# Substitutions in a nanobody directed at a thioredoxin family protein

The starting design is a 125-residue nanobody that sits against a thioredoxin family protein from Candidatus Melainabacteria bacterium, using CDR2, CDR3 and several framework residues. Every structure and binding effect described here is computed, and none has been measured. Numbering runs sequentially along each chain.

Target: MQSIDPVEFEQIVTKTKNSKLIILDIYHDRCESCKQIEPVMEELKNDLSGNPNISFLKYDLSNPLTIYKSRKIAKELDLENLYKAQRYSGVVLFIDNNSKQVIDTLIAEYDITRYRKVIEERFKNLNS

Starting design: DVQLVESGGGLVQPGGSLRLSCAASGRTFSSSNFGWFRQAPGKAREFVVAIFTNGGTVDAVSLEGRFTISRDNAKNTVYLQINSLRPEDTAVYYCASSRTTVSRAALYPEGYDYWGQGTLVTVSS

Here is the predicted structure of the unmutated complex.
């Protein structure tokens, strides 16, 4: 990854390693639902920016460069096998960072209240 | 009940484009989710793309965005635009519909209640 900003890379990796719940956006630039999910992800990121236990990642499948950058981050987080298994875009995955297992999925979902409900329910289970 | 009829299949050259149509009968078109699947000889039926009642879509990433689904509620018709055709796109293409809510089931044939007969797309030699 010839142009990854080393500071940004380190920040993403450090934040995610310290989190319990990972919210992973499976994206590419020809995906209409991905574009509609984007503002929902931005609002959630802003709302949860002060919570060290929740992190946000994007697997950007738009082209070989974005795939390479995404997979390089995934490798540092022990998520590379999960990334390689993804077959669908327009999907948001909820991942238990300890087990690296997908514990919930939202498909072509644009209602932020649905995301908040899933986050609340799944985060409770991770803390019990 | 719903009947689905695909059309628009045929023989095309690599790099070409094709638009498949799926005409739906019945009164539930606007409340139905639709998917396109394909089956190459000797292979399992595979998901291509789906469109939901909220207008959202999910597509198979291996197809690199070359497949676009759309719906026209006025004509009760679903379309599949296929661009940059490759020999590996040769398959029978099926339209399917379901009245269920958006879920992971929409990614699998078992999540669909009604199916068309299929239309064959052959990408040259």
């Amino acid at each position: 990854m010839q142009s990854i900003d080393p500071v940004e890379f380190e920040q993403i990796v450090t934040k995610t390693k310290n989190s319990k719940l990972i919210i992973l956006d499976i994206y590419h630039d020809r995906c209409e639902s991905c574009k509609q999910i984007e503002p929902v992800m931005e609002e959630l990121k802003n709302d949860l920016s002060g919570n060290p236990n929740i992190s946000f990642l994007k697997y950007d499948l738009s082209n070989p460069l974005t795939i390479y950058k995404s997979r390089k981050i995934a490798k540092e987080l022990d998520l590379e096998n999960l990334y390689k298994a993804q077959r669908y875009s327009g999907v948001v995955l909820f991942i238990d960072n300890n087990s690296k297992q997908v514990i919930d999925t939202l498909i072509a979902e644009y209602d932020i209240t649905r995301y908040r409900k899933v986050i609340e329910e799944r985060f409770k289970n991770l803390n019990s | 009940d719903v009947q689905l009829v695909e059309s628009g299949g045929g023989l095309v050259q690599p790099g070409g484009s094709l638009r498949l149509s799926c005409a739906a009968s019945g009164r539930t078109f606007s409340s139905s989710n639709f998917g396109w699947f394909r089956q190459a000889p000797g292979k399992a039926r595979e998901f291509v793309v789906a469109i939901f009642t909220n207008g959202g879509t999910v597509d198979a990433v291996s197809l690199e965005g070359r497949f676009t689904i759309s719906r026209d509620n006025a004509k009760n018709t679903v379309y599949l635009q296929i661009n940059s055709l490759r020999p590996e796109d040769t398959a029978v293409y099926y339209c399917a519909s379901s009245r269920t809510t958006v879920s992971r089931a929409a990614l699998y044939p078992e999540g669909y209640d009604y199916w068309g007969q299929g239309t064959l797309v052959t990408v040259s030699s």

The binder's Phe47, Val61 and Leu107 gather around target Tyr88, while its Phe52, Val58, Val102 and Arg104 lie against target Ile107 on another strand. Binder Asp59 and Val61 pair backbone to backbone with target Ser89 and Arg87, respectively. Further hydrogen bonds join binder Asn54, Thr57 and Glu64 to target Ala108, Ser33 and Arg30, in that order.

Round 1. G56V/D59T ranks far lower than the start. Binder Gly56 grazes target Ser33, Ala108 and Tyr110, and binder Asp59 hydrogen-bonds to target His28 and Ser89. The variant has no reliable pose. Crowding at 56 and a lost carboxylate at 59 are both plausible causes.

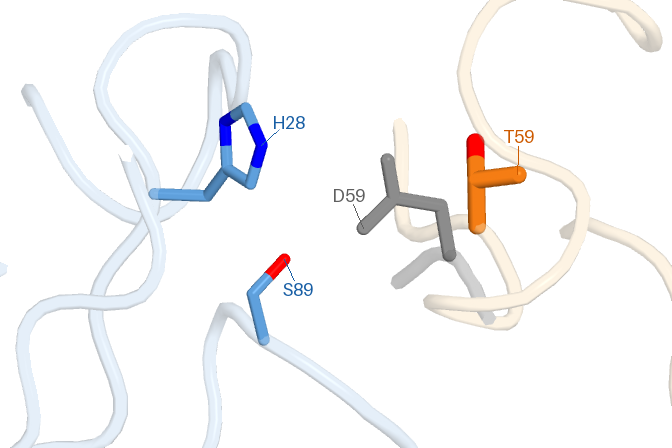
D59T beside target His28 and Ser89, with the old side chain gray, the new one orange and target residues blue. These views use one predicted model apiece and draw its polar contacts as dashes; the text counts only contacts that most of the models share.

Round 2. V58F/D59L is a poorer predicted binder than the start. It enlarges a valine resting on target Ile107 and replaces the aspartate with a side chain unable to hydrogen-bond. The complex cannot be placed with confidence, and the two effects cannot be separated.

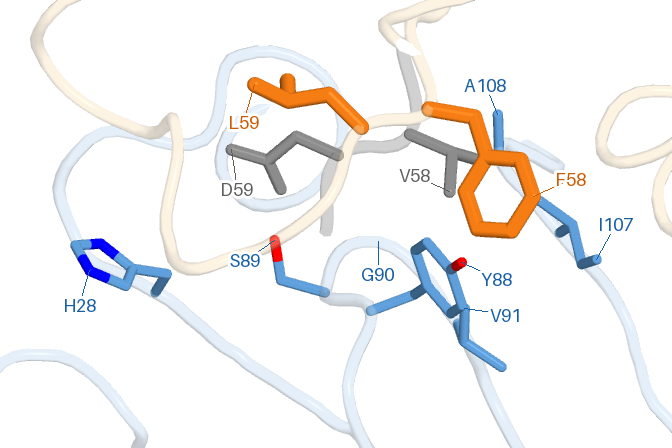
V58F/D59L among target His28, Tyr88, Ser89 and Ile107.

Round 3. With L107S, the design ranks lower than the start. The binder's leucine lies against target Tyr88, whereas serine yields no dependable pose. A small polar group probably covers the aromatic ring too poorly.

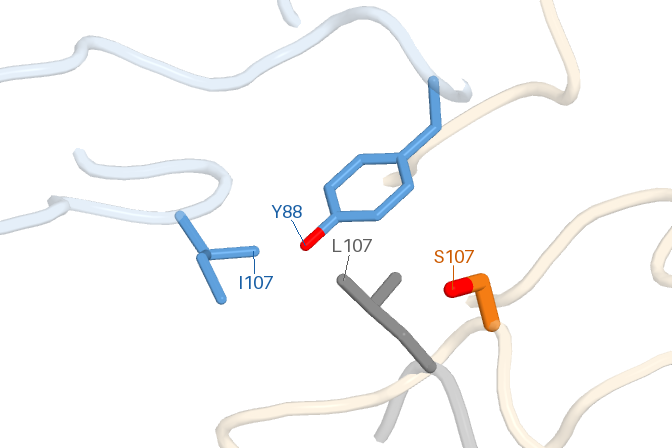
L107S with target Tyr88 and Ile107.

Round 4. F52A makes a far poorer predicted binder than the start. The phenyl ring covers target Ile107 and Ala108, and without it the pose becomes uncertain. Alanine presumably leaves a hydrophobic gap.

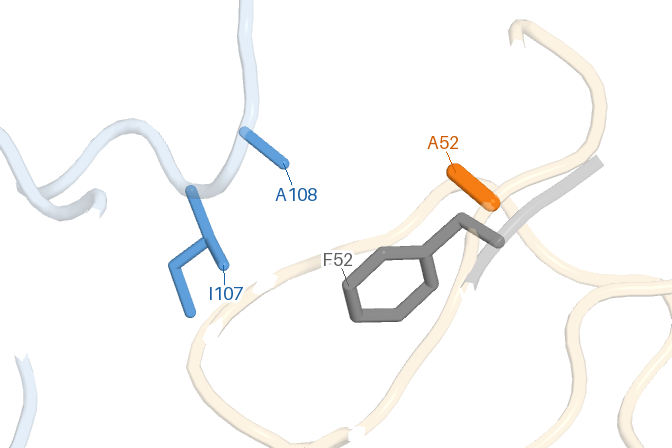
F52A beside target Ile107 and Ala108.

Round 5. V102N ranks higher and becomes the running best. Valine touches target Ile107; asparagine makes no lasting target contact, but neighbouring binder Ser103 now settles against that isoleucine. The benefit may come from a rearranged CDR3 loop.

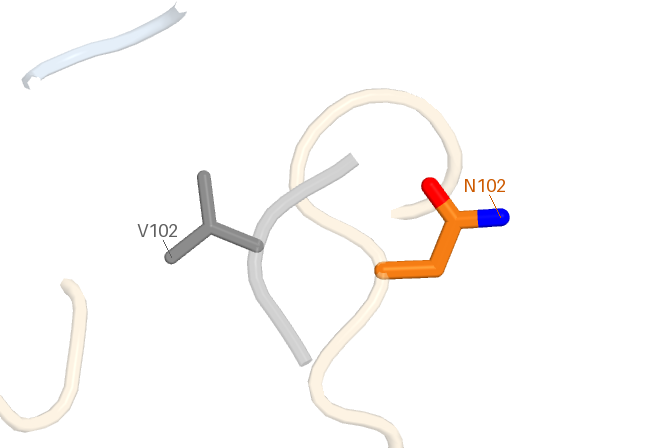
V102N, with the old binder laid onto the new pose and no target residue close enough to draw.

Round 6. F52S ranks far lower than the running best. Again the ring over target Ile107 and Ala108 is removed, and no trustworthy pose remains. Since alanine and serine both cost heavily, lost bulk is the likely common cause.

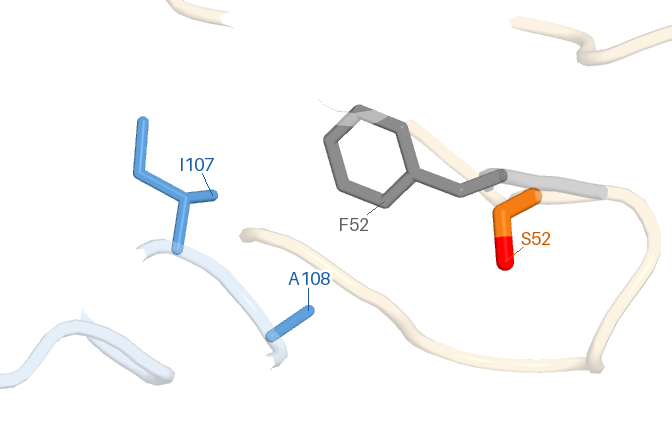
F52S beside target Ile107 and Ala108.

Round 7. G56R is a far poorer predicted binder. Where glycine only brushes the target, arginine lies against target Ala108 and Tyr110, forms a salt bridge with Glu109 and hydrogen-bonds to the Ala108 backbone. Binder Asn54, however, loses its own bond to that backbone. The added contacts may come at the price of distorting a turn that suits glycine.

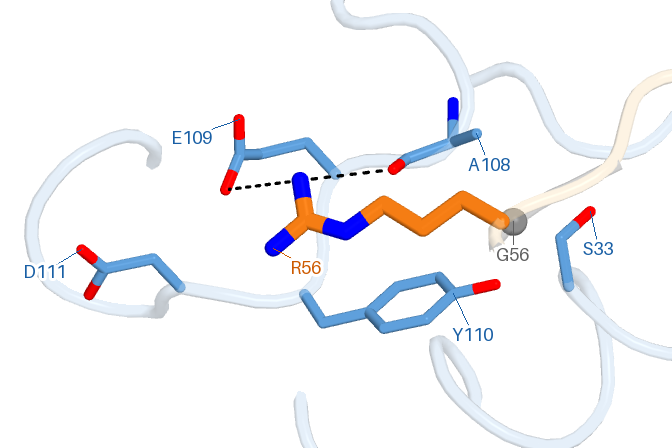
G56R among target Ser33, Ala108, Glu109 and Tyr110.

Round 8. T57S/Y108R ranks higher, and both substitutions are carried forward. Serine keeps threonine's backbone hydrogen bond to target Ser33. Binder Tyr108 skims target Tyr88, while its replacement has no steady partner, and binder Val58 gains contact with target Val91. These modest shifts do not reveal which substitution helps.

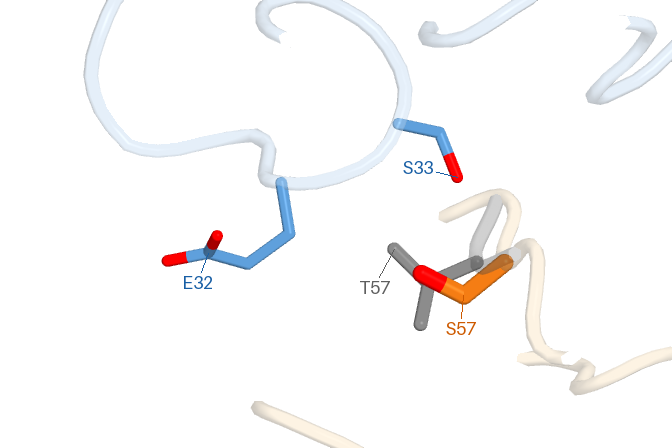
T57S next to target Glu32 and Ser33.

Round 9. S103R gives a far better predicted binder and is kept. Serine merely rests on target Ile107. Arginine retains that contact, hydrogen-bonds to the backbone of target Ile107 and Ala108, and forms a salt bridge with target Glu109. Its long aliphatic stem and charged tip appear well matched to a hydrophobic patch bordered by carbonyls and an acid. Meanwhile, binder Asp59 gains packing against target His28 and loses a hydrogen bond to target Ser89, though their backbone pairing survives.

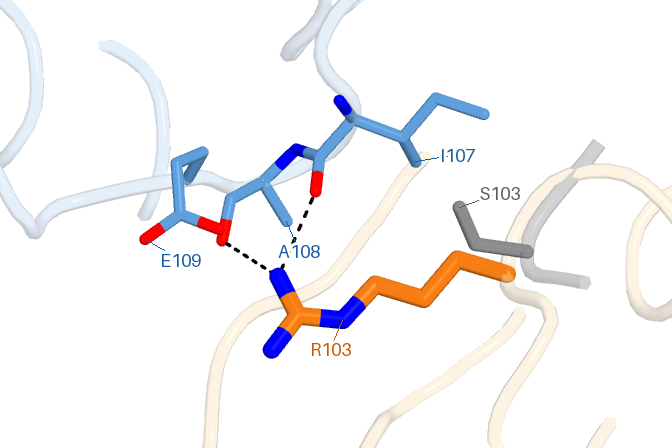
S103R with target Ile107, Ala108 and Glu109.

Round 10. D59F ranks lower than the running best. Aspartate bonds to target His28 and pairs with the Ser89 backbone, whereas phenylalanine only grazes target Arg87, Tyr88 and Ser89. Binder Glu64 also loses its backbone bond to target Arg30. A bulky nonpolar ring seems to disrupt this polar edge.

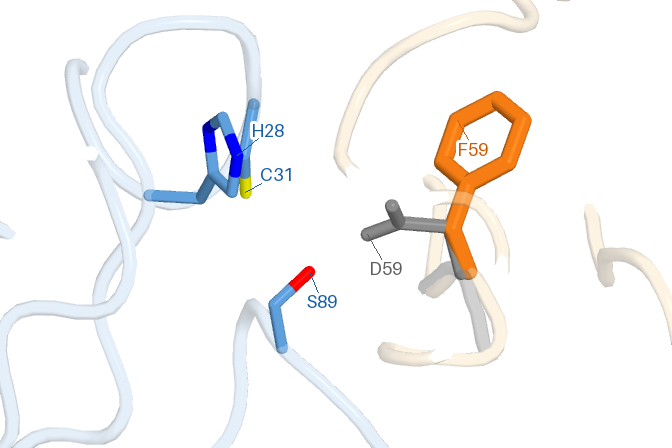
D59F near target His28, Cys31 and Ser89.

Round 11. R103P/R104I is a poorer predicted binder. Both positions still touch target Ile107, but the hydrogen bonds and salt bridge of binder Arg103 disappear. Nonpolar contact alone appears insufficient, although proline's rigidity or the change at 104 could also contribute.

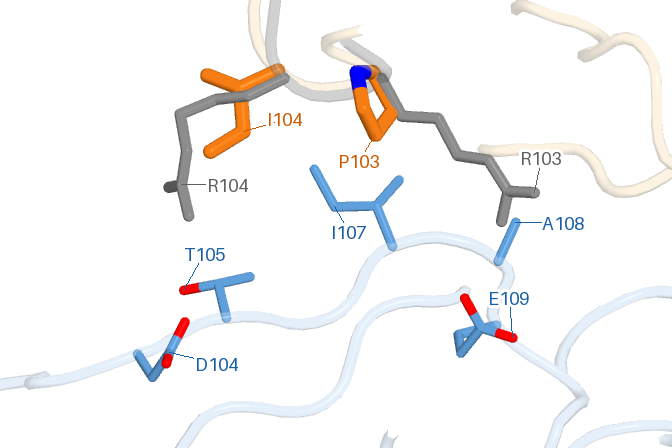
R103P/R104I with target Thr105, Ile107, Ala108 and Glu109.

Round 12. L107F ranks about the same, so leucine stays. Phenylalanine keeps the contact with target Tyr88 and also reaches target Ile107. Binder Val58 shifts from target Tyr88 to Gly90, binder Asp59 regains its bond to target Ser89, and binder Arg103 loses its salt bridge. Gains and losses may simply cancel.

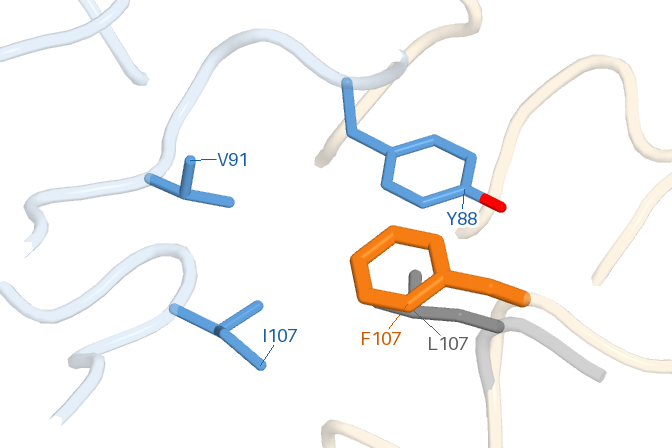
L107F among target Tyr88, Val91 and Ile107.

Round 13. With V58D/R103Y, the design ranks far lower. A charge replaces the valine lying against target Tyr88 and Val91, and tyrosine replaces the arginine paired with target Glu109. Either could be costly, but no reliable pose emerges to show how.

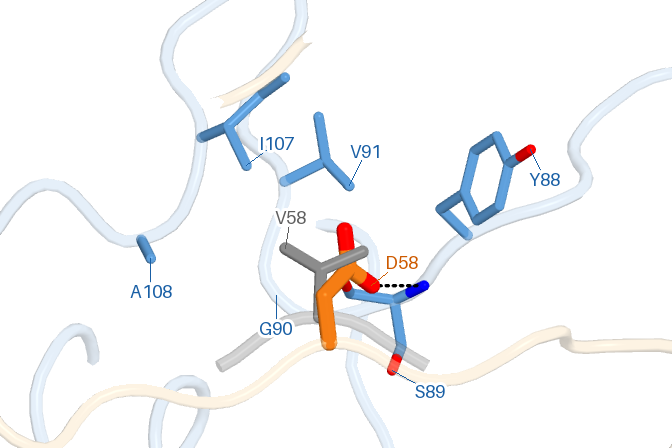
V58D near target Tyr88, Val91 and Ile107.

Round 14. S57T/R103S, which restores two original residues, is a far poorer predicted binder. Position 57 keeps its backbone bond to target Ser33, while serine at 103 scarcely reaches target Ile107 and makes none of arginine's polar contacts. Contacts gained by binder Val58, Asp59 and Val61 do not compensate. Read with round 9, this points to the lost arginine as the main cause.

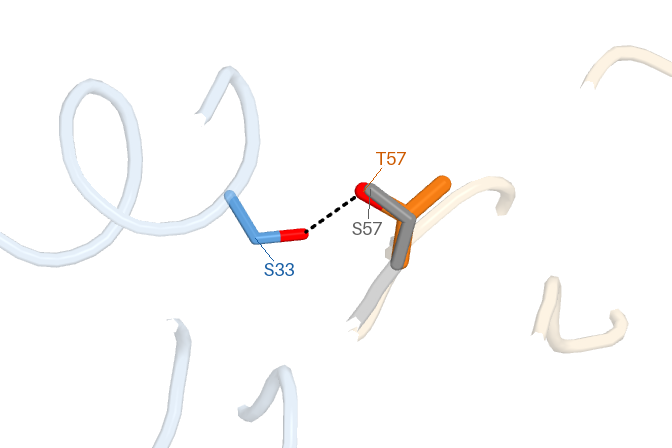
S57T beside target Ser33.

Round 15. G56V/L107M ranks far lower than the running best. Glycine lies close to target Ser33, Ala108 and Tyr110, and leucine rests on target Tyr88; the variant's placement is too uncertain to interpret. Rounds 1 and 7 cast suspicion on position 56, but methionine is not tested alone.

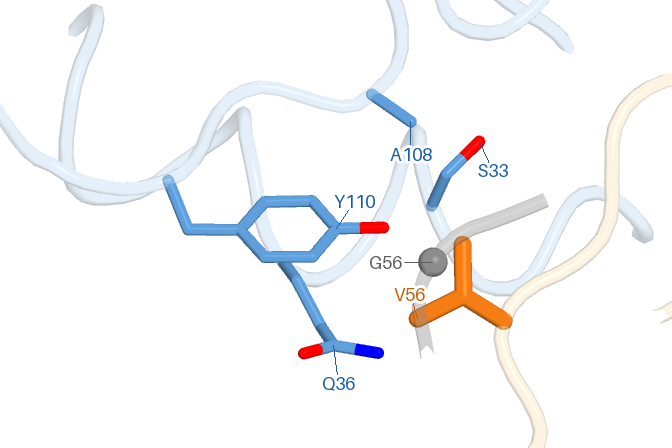
G56V among target Ser33, Gln36, Ala108 and Tyr110.

Round 16. G55Y leaves the ranking essentially unchanged and is not carried forward. Neither glycine nor tyrosine touches the target consistently, which may explain why this position accepts a large ring.

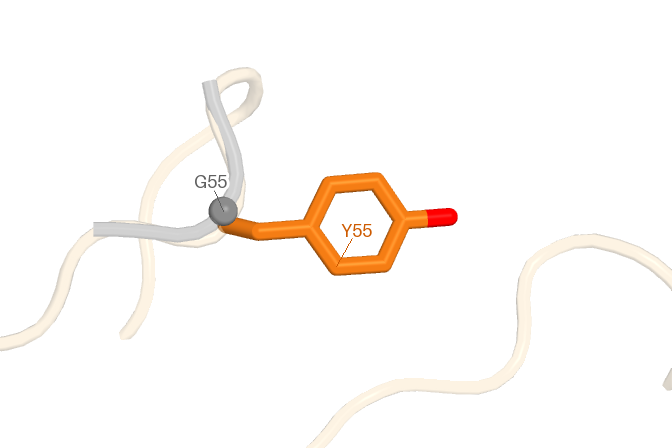
G55Y, with no target residue close enough to draw.

The best design overall carries T57S/V102N/S103R/Y108R. It is a far better predicted binder than the start, with a confidently modelled interface.

Final design: DVQLVESGGGLVQPGGSLRLSCAASGRTFSSSNFGWFRQAPGKAREFVVAIFTNGGSVDAVSLEGRFTISRDNAKNTVYLQINSLRPEDTAVYYCASSRTTNRRAALRPEGYDYWGQGTLVTVSS

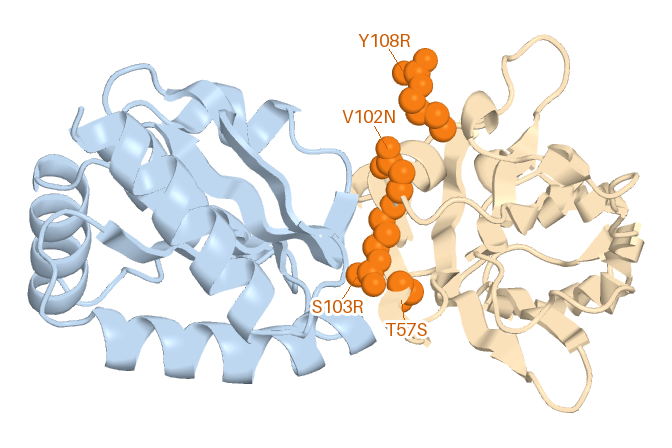
The whole final complex, with the target pale blue, the binder pale orange and side chains that differ from the start as orange spheres.

Against this target, the predictions favor hydrophobic cover for two patches. Binder Phe47, Val58, Val61 and Leu107 surround target Tyr88, with phenylalanine an equal alternative to that leucine, while binder Phe52 supplies a large ring over target Ile107 and Ala108. At the margins they favor specific polar partners: aspartate at binder 59 for target His28 and, above all, arginine at binder 103 for target Glu109 and the backbone beside it. Asparagine is preferred to valine at binder 102, and binder Ser57 and Arg108 are supported only as a pair.

The predictions disfavor small side chains at binder 52 and 107, a bulky nonpolar group at 59, and the loss of Arg103. They also favor leaving glycine at binder 56, where even a side chain that adds contacts ranks far lower.